The target is a DUF1059 domain-containing protein from unclassified Candidatus Rokubacteria.

Target sequence: MADRRRARASLRSCTTRDAARRRGKEDVMGKVEMEKILRCAEVSGSACAFVARGKTLDEILQQAGKHATEVHKLQVTPELVEAVKKAVKEA

Starting antibody Fv, with heavy chain (HC) and light chain (LC) each numbered sequentially: VH: QVQLVQSGAEVKKPGASVKVSCKASGYTFTKYNMNWVRQAPGQGLEWMGEIYLRIKSTYYDEKFQGRVTMTRDTSISTAYMELSRLRSDDTAVYYCAREGGYKRPEENYWGQGTTVTVSS VL: DIQMTQSPSFLSASVGDRVTITCRASQSVEAVLAWYQQKPEKAPKRLIYKGSSLQSGVPSRFSGSGSGTEFTLTISSLQPEDFATYYCQQLNASPYTFGQGTKLEIK

The predicted pose of the binder on its target:
Amino acid sequence: MADRRRARASLRSCTTRDAARRRGKEDVMGKVEMEKILRCAEVSGSACAFVARGKTLDEILQQAGKHATEVHKLQVTPELVEAVKKAVKEA
Amino acid sequence: QVQLVQSGAEVKKPGASVKVSCKASGYTFTKYNMNWVRQAPGQGLEWMGEIYLRIKSTYYDEKFQGRVTMTRDTSISTAYMELSRLRSDDTAVYYCAREGGYKRPEENYWGQGTTVTVSS
Amino acid sequence: DIQMTQSPSFLSASVGDRVTITCRASQSVEAVLAWYQQKPEKAPKRLIYKGSSLQSGVPSRFSGSGSGTEFTLTISSLQPEDFATYYCQQLNASPYTFGQGTKLEIK
């Protein structure tokens, strides 16, 4: 699950600051603040809708590890960590 | 056309092991998880576990931990479920099933089932 | 573990009736829930996925609704071929538990 999107990509006639609550970054002149995302399904192959979001890889890894352990009951293995690293995308 | 074809019926004595195969065709075997589900006569569906082919991991329901092993042979696109130390209440039809994951949520495929009878 | 409880466990109804089967989860499964129909001696057939999405080829008299902890399967006008046992399954968190089943008999 990634909420992205709060978000993200939905466009309306308003070009506004609707995502600003989470960002407060109008100075970037309409650019979406860069953010890393990870979709569980792209890592696991499951139907899981979880999405981790964060500014750093460490933030992503913490979320992914917690999710894998608590939701899928998996151990955090080097293989899982590498799969996460390969699947992280930048927004 | 996706198909999951399971191995034939088995009759086993208590204490033995059984290994059921599930041969997949019509899709990229390693892109999807494989689930195993069983159903004892007159009873409901019971999820046993799943093998994550992308990350080479497994998870087994607590009821079966220590007795079940789920494996795969990617060279022949086949998943396996092995249940050991069989008891009479392991008599059931065993199914393999594949979900479509995030990208193909409409996909759901089941094998035809494998009857395992455990009797003295 | 998330327990899934279906009600009723057994249901008898007439052709043409509107039938509702409920599935309750012991904790939120968001919308990651499926409904299956199973006829004797057959593998289960998925009818609904993601709580409310209808499988291709399934008659429109079947519908699913709900999210979180409570879900329903509705058959708007029961037909003779709907005699079966129905199961819900959550796929939100391992183990991916099934409900205990609802046996539907047609009279």

Every structure and binding effect described here is computed, not measured.

With S to R at LC position 94, in CDR-L3, would the binder hold the target more firmly?

Result: No, far less firmly, by prediction. In the parent, for now the starting design, LC S94 rests against target H72 and uses its backbone to hydrogen-bond with target V71 and K73. The arginine design cannot be placed reliably, so its contacts are unknown. A long side chain may not fit where the two backbones come so close.

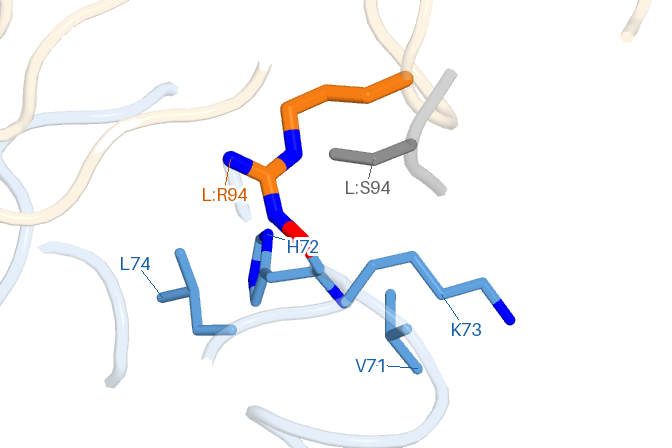
S to R at LC position 94, with the old side chain gray, the new one orange and target V71, H72, K73 and L74 blue. Only one of the repeated predictions is pictured each time, with dashes for its possible hydrogen bonds; the text goes by what most predictions agree on, which may be fewer bonds.

Would Y to N at HC position 52, in CDR-H2, make binding weaker than the parent's, or stronger?

Result: Weaker, the prediction says. HC Y52 lies against target S44, H72 and L74 and hydrogen-bonds to that histidine. No dependable pose emerges with asparagine, which can form hydrogen bonds but probably lacks the reach and broad surface to replace the ring.

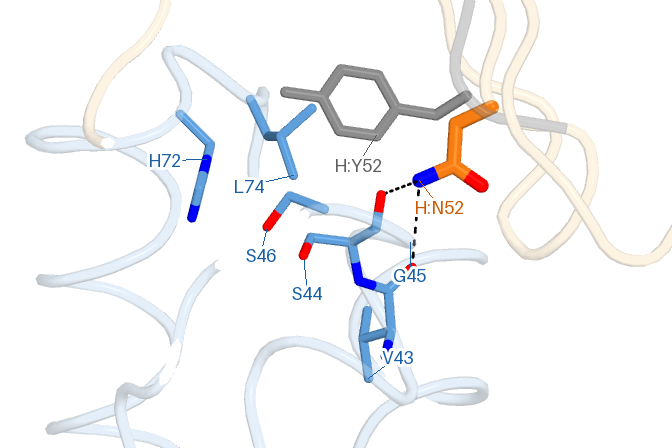
Y to N at HC position 52, near target S44, H72 and L74.

Can N to Y at HC position 33, in CDR-H1, be regarded as beneficial for engaging the target?

Result: No, it is predicted to be highly detrimental. HC N33 only grazes the target loop of S44, G45 and S46. How the tyrosine design docks is uncertain, but a large ring plausibly crowds that loop. Light contact need not mean spare room.

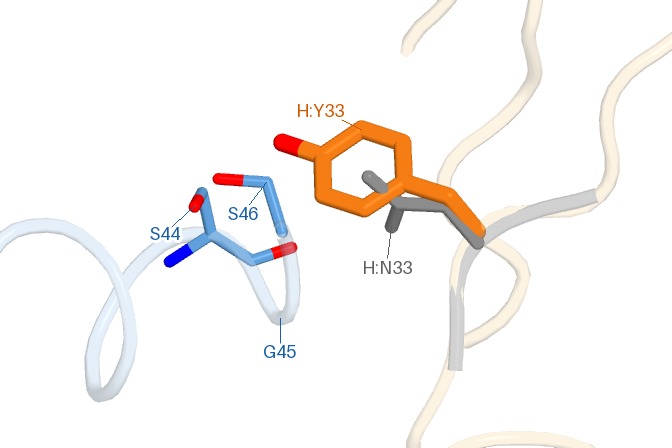
N to Y at HC position 33, laid onto the parent's pose beside target S44, G45 and S46.

What happens to binding with Y to W at HC position 59, in CDR-H2?

Result: It is expected to go down. HC Y59 leans on target K73, and lysine's long hydrocarbon stem is a good partner for a flat ring. Tryptophan is aromatic too, yet gives no trustworthy pose. Its wider shape may fit poorly, though there are no contacts to confirm this.

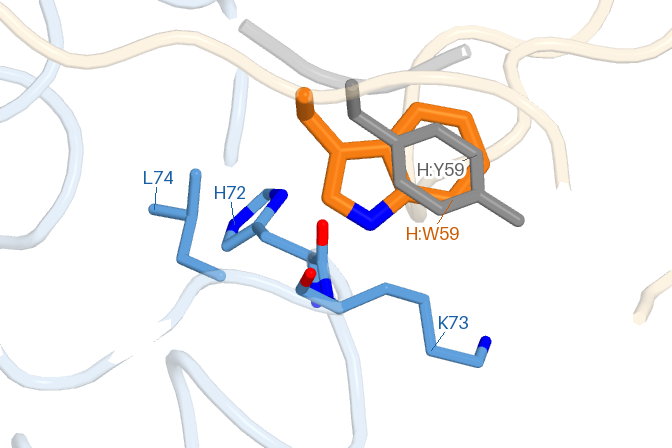
Y to W at HC position 59, with target H72, K73 and L74.

Would S to F at LC position 94 hurt the binder's grip?

Result: Yes, it would greatly weaken predicted binding. The parent's serine sits against target H72 with backbone bonds on either side, whereas the phenylalanine design finds no convincing placement. Since a neutral ring fares as badly as charged arginine, size looks a likelier cause than charge.

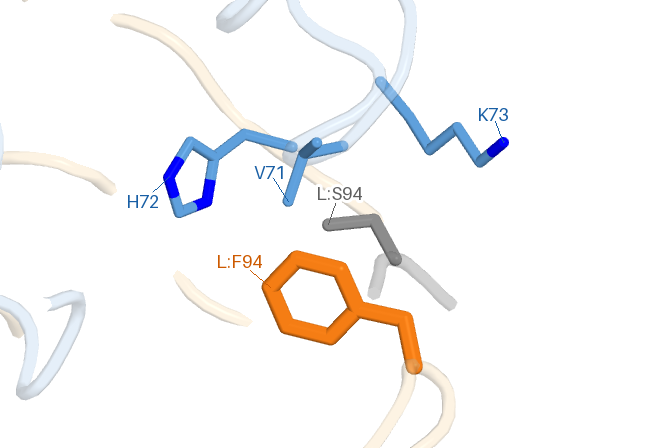
S to F at LC position 94, beside target V71, H72 and K73.

If S to Y at LC position 94 were the only difference from the parent, would binding remain the same?

Result: No, computed binding drops sharply. Tyrosine has a hydroxyl, as serine does, but carries it at the far end of a bulky ring. The pose is again unresolved, and the hydroxyl apparently cannot make up for serine's compact fit along target V71 to K73.

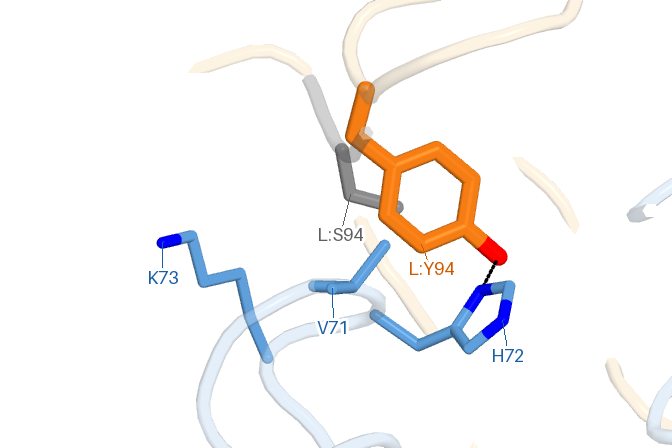
S to Y at LC position 94, beside target V71, H72 and K73.

With A to S at LC position 93, in CDR-L3, would the binder hold on more firmly?

Result: No, about as firmly as before in the model. The pose shifts, but serine merely brushes target V71, just as alanine does. It seems too short to bring its hydroxyl to a partner. The starting design remains the parent.

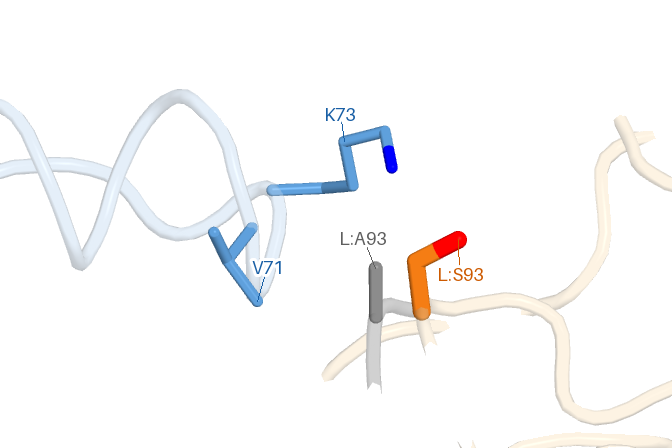
A to S at LC position 93, with target V71 and K73.

Would a design with A to E at LC position 93 bind more weakly than the parent, or more strongly?

Result: More strongly, by prediction. Where alanine hardly reaches target V71, glutamate packs against it and forms a salt bridge with target K73. Length and negative charge probably supply what serine could not. The pose also moves, adding a bond between the backbones of HC G100 and target A47. This design becomes the parent.

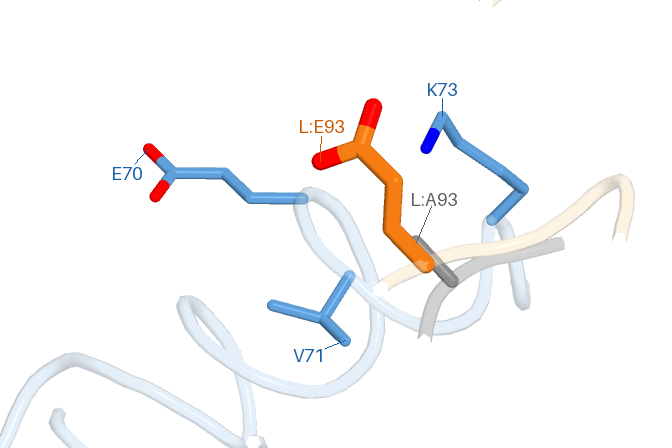
A to E at LC position 93, with target E70, V71 and K73.

With LC E93 in place, can S to Y at LC position 94 be regarded as beneficial?

Result: No, it is still computed to be very detrimental. Serine's backbone bonds to target V71 and K73 vanish, and tyrosine only skims target H72 and K73. In the shifted pose, HC N33 gains contact with target G45 and HC S57 with target L74. However, HC R54, I55 and G100 lose target S44, V43 and A47, respectively. Bulk at this one spot appears to disturb both chains' seating.

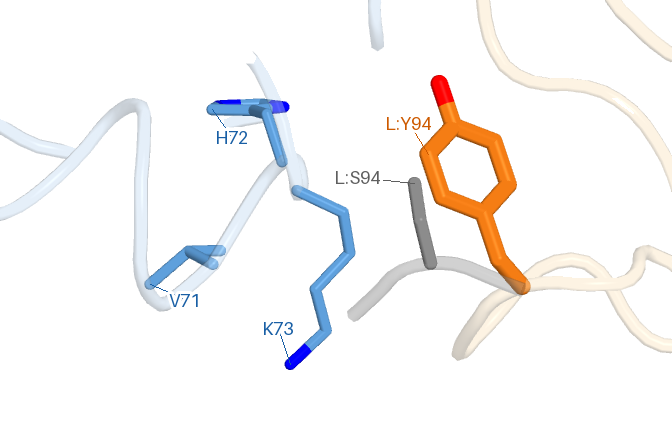
S to Y at LC position 94, shown with target V71, H72 and K73.

What happens to binding with I to N at HC position 55, in CDR-H2?

Result: It is predicted to fall steeply. HC I55 nestles against target V43 and L80, two hydrophobic helix residues. The asparagine design has no reliable pose. A polar amide is presumably a poor match for a greasy patch whose side chains offer it no hydrogen bonds.

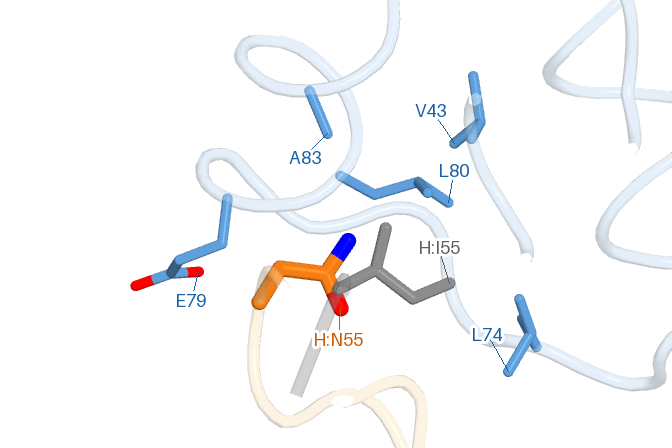
I to N at HC position 55, near target V43, L74, L80 and A83.

Would Y to W at HC position 102, in CDR-H3, hurt the binder's grip?

Result: No, modelled binding holds steady. HC Y102 contacts target R39 and A41 and shares a backbone bond with target S46. Tryptophan keeps the first two contacts and trades that bond for packing and a hydrogen bond with target E42. As the pose adjusts, HC N33 gains a backbone bond with target G45. The changes seem to cancel, and the parent keeps tyrosine.

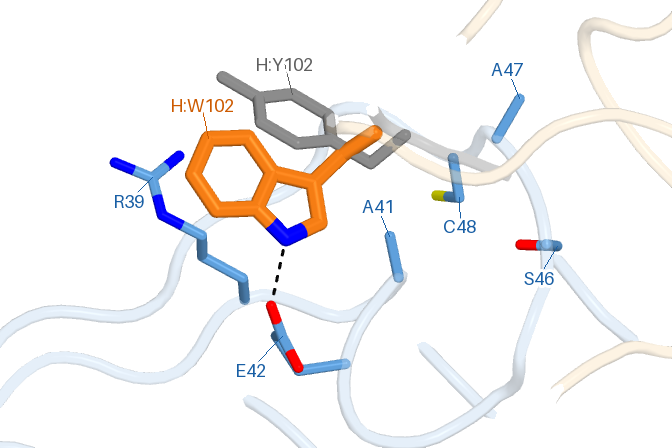
Y to W at HC position 102, with target R39, A41, E42 and S46.

If I to V at HC position 55 were the only difference from the parent, would binding remain the same?

Result: No, a large decrease is predicted. Valine, one carbon smaller, still touches target V43 and L80. The pose shifts, giving HC K103 a salt bridge with target E42 and breaking the backbone bond between HC G100 and target A47. These contacts do not fully explain so large a loss, though valine may fill the patch less snugly.

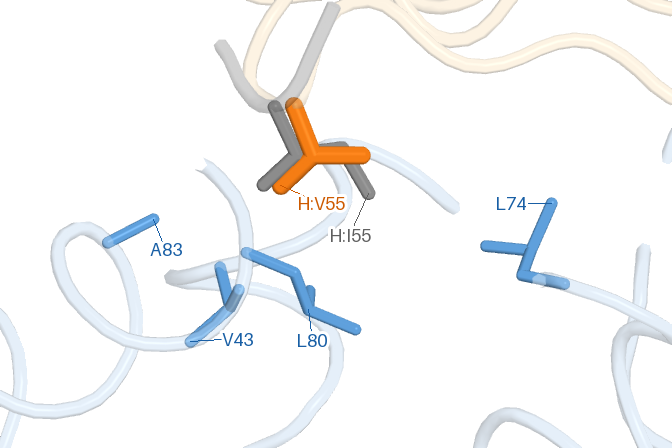
I to V at HC position 55, near target V43, L74, L80 and A83.

With S to K at LC position 94, would the binder hold the target more firmly?

Result: No, it is expected to hold much less firmly. Lysine hydrogen-bonds to the backbone of target H72 and lies against target K73, but serine's two backbone bonds are gone. Neighbouring LC E93 loses its salt bridge and packing, and HC G100 loses its bond to target A47. New contacts from HC S57 to target L74 and HC Y102 to target A47 apparently fall short of compensating.

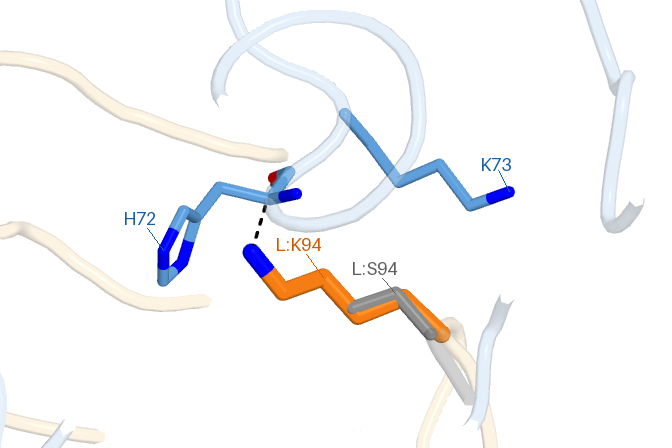
S to K at LC position 94, with the parent laid onto the new pose beside target H72 and K73.

Would E to P at HC position 99, in CDR-H3, make binding weaker or stronger?

Result: Stronger, in the model. Glutamate has no lasting contact with the target, while proline sits against target A2 and S46. The binder resettles, and HC N33 gains a backbone bond with target G45. HC R54 leaves target S44, HC I55 leaves target V43, and HC Y102 loses its backbone bond with target S46. Proline's new packing, and perhaps a stiffer loop, may outweigh these losses. HC P99 joins LC E93 in the parent.

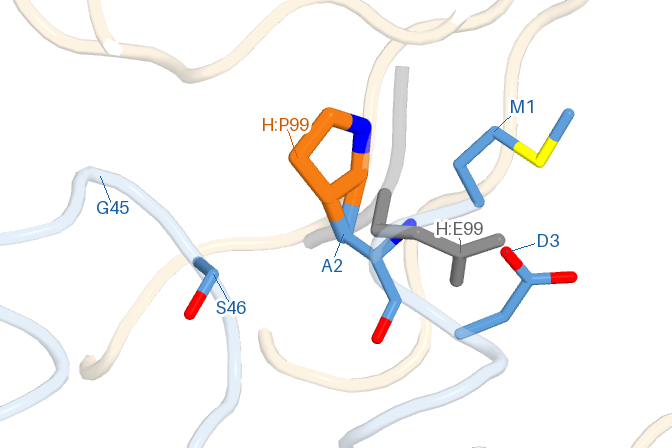
E to P at HC position 99, with the earlier binder laid onto the new pose near target A2, G45 and S46.

Can N to L at HC position 108, in CDR-H3, be regarded as beneficial?

Result: No, it is predicted to be inconsequential. Asparagine makes only glancing contact with target M1, and leucine makes none that persists. A hydrophobic side chain probably gains little with nothing to bury itself against. The mutation is not kept.

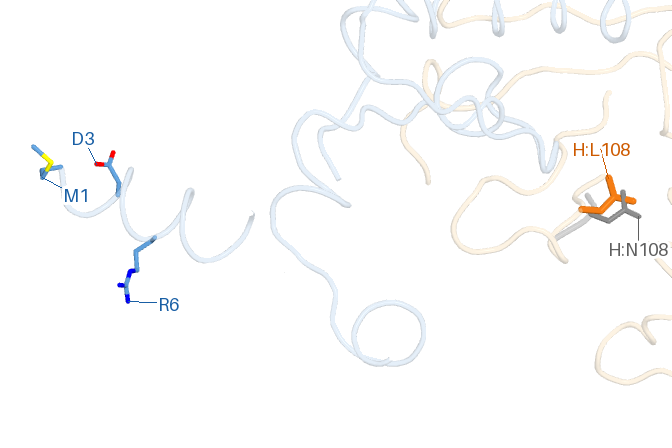
N to L at HC position 108, with target M1, D3 and R6.

What happens to binding with R to I at HC position 54, in CDR-H2?

Result: It is expected to go up. Arginine hydrogen-bonds to the backbone of target E42 and contacts target V43. Isoleucine gives up the bond but keeps the packing, and a shift in pose returns HC I55 to target V43. Two adjacent isoleucines plausibly suit this hydrophobic surface better than a pair that includes a long, charged residue. The mutation is kept.

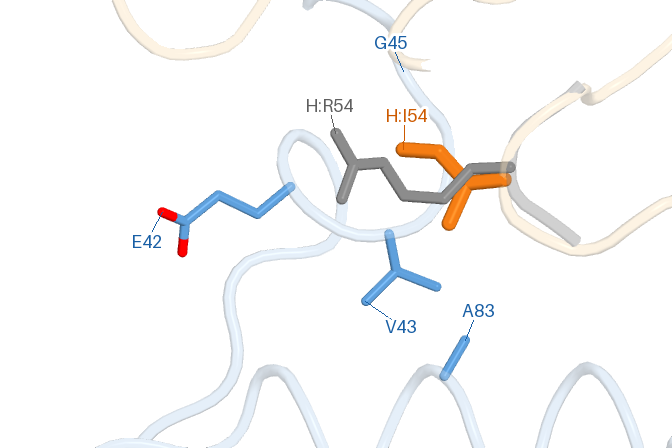
R to I at HC position 54, with target E42, V43, G45 and A83.

The best design overall combines A to E at LC position 93, E to P at HC position 99 and R to I at HC position 54. It is predicted to bind far better than the start, and its interface is modelled with confidence.

Final sequence: VH: QVQLVQSGAEVKKPGASVKVSCKASGYTFTKYNMNWVRQAPGQGLEWMGEIYLIIKSTYYDEKFQGRVTMTRDTSISTAYMELSRLRSDDTAVYYCARPGGYKRPEENYWGQGTTVTVSS VL: DIQMTQSPSFLSASVGDRVTITCRASQSVEAVLAWYQQKPEKAPKRLIYKGSSLQSGVPSRFSGSGSGTEFTLTISSLQPEDFATYYCQQLNESPYTFGQGTKLEIK

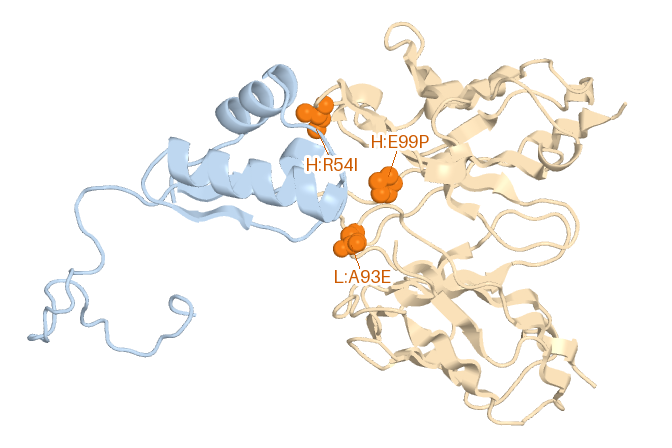
The whole final complex, with the target pale blue, the binder pale orange and the side chains that differ from the start as orange spheres.

The predictions favor a binder that grips two stretches of the target, R39 to A47 and V71 to L74. Along the first, they favor isoleucines at HC 54 and 55 against target V43, with HC I55 also reaching target L80. Proline suits HC 99 beside target S46, flanked by backbone bonds from HC N33 to target G45 and HC G100 to target A47. Either tyrosine or tryptophan serves at HC 102, over target R39 and A41.

Along the second stretch, they favor glutamate at LC 93 and tyrosine at HC 59 around target K73, with a small serine at LC 94 where the backbones meet. Target H72 takes hydrogen bonds from LC Y96 and from HC Y52, whose ring spans both stretches.

The changes to avoid, by these predictions, are long or bulky residues at LC 94, tyrosine at HC 33, tryptophan at HC 59, asparagine at HC 52, and a smaller or polar side chain at HC 55.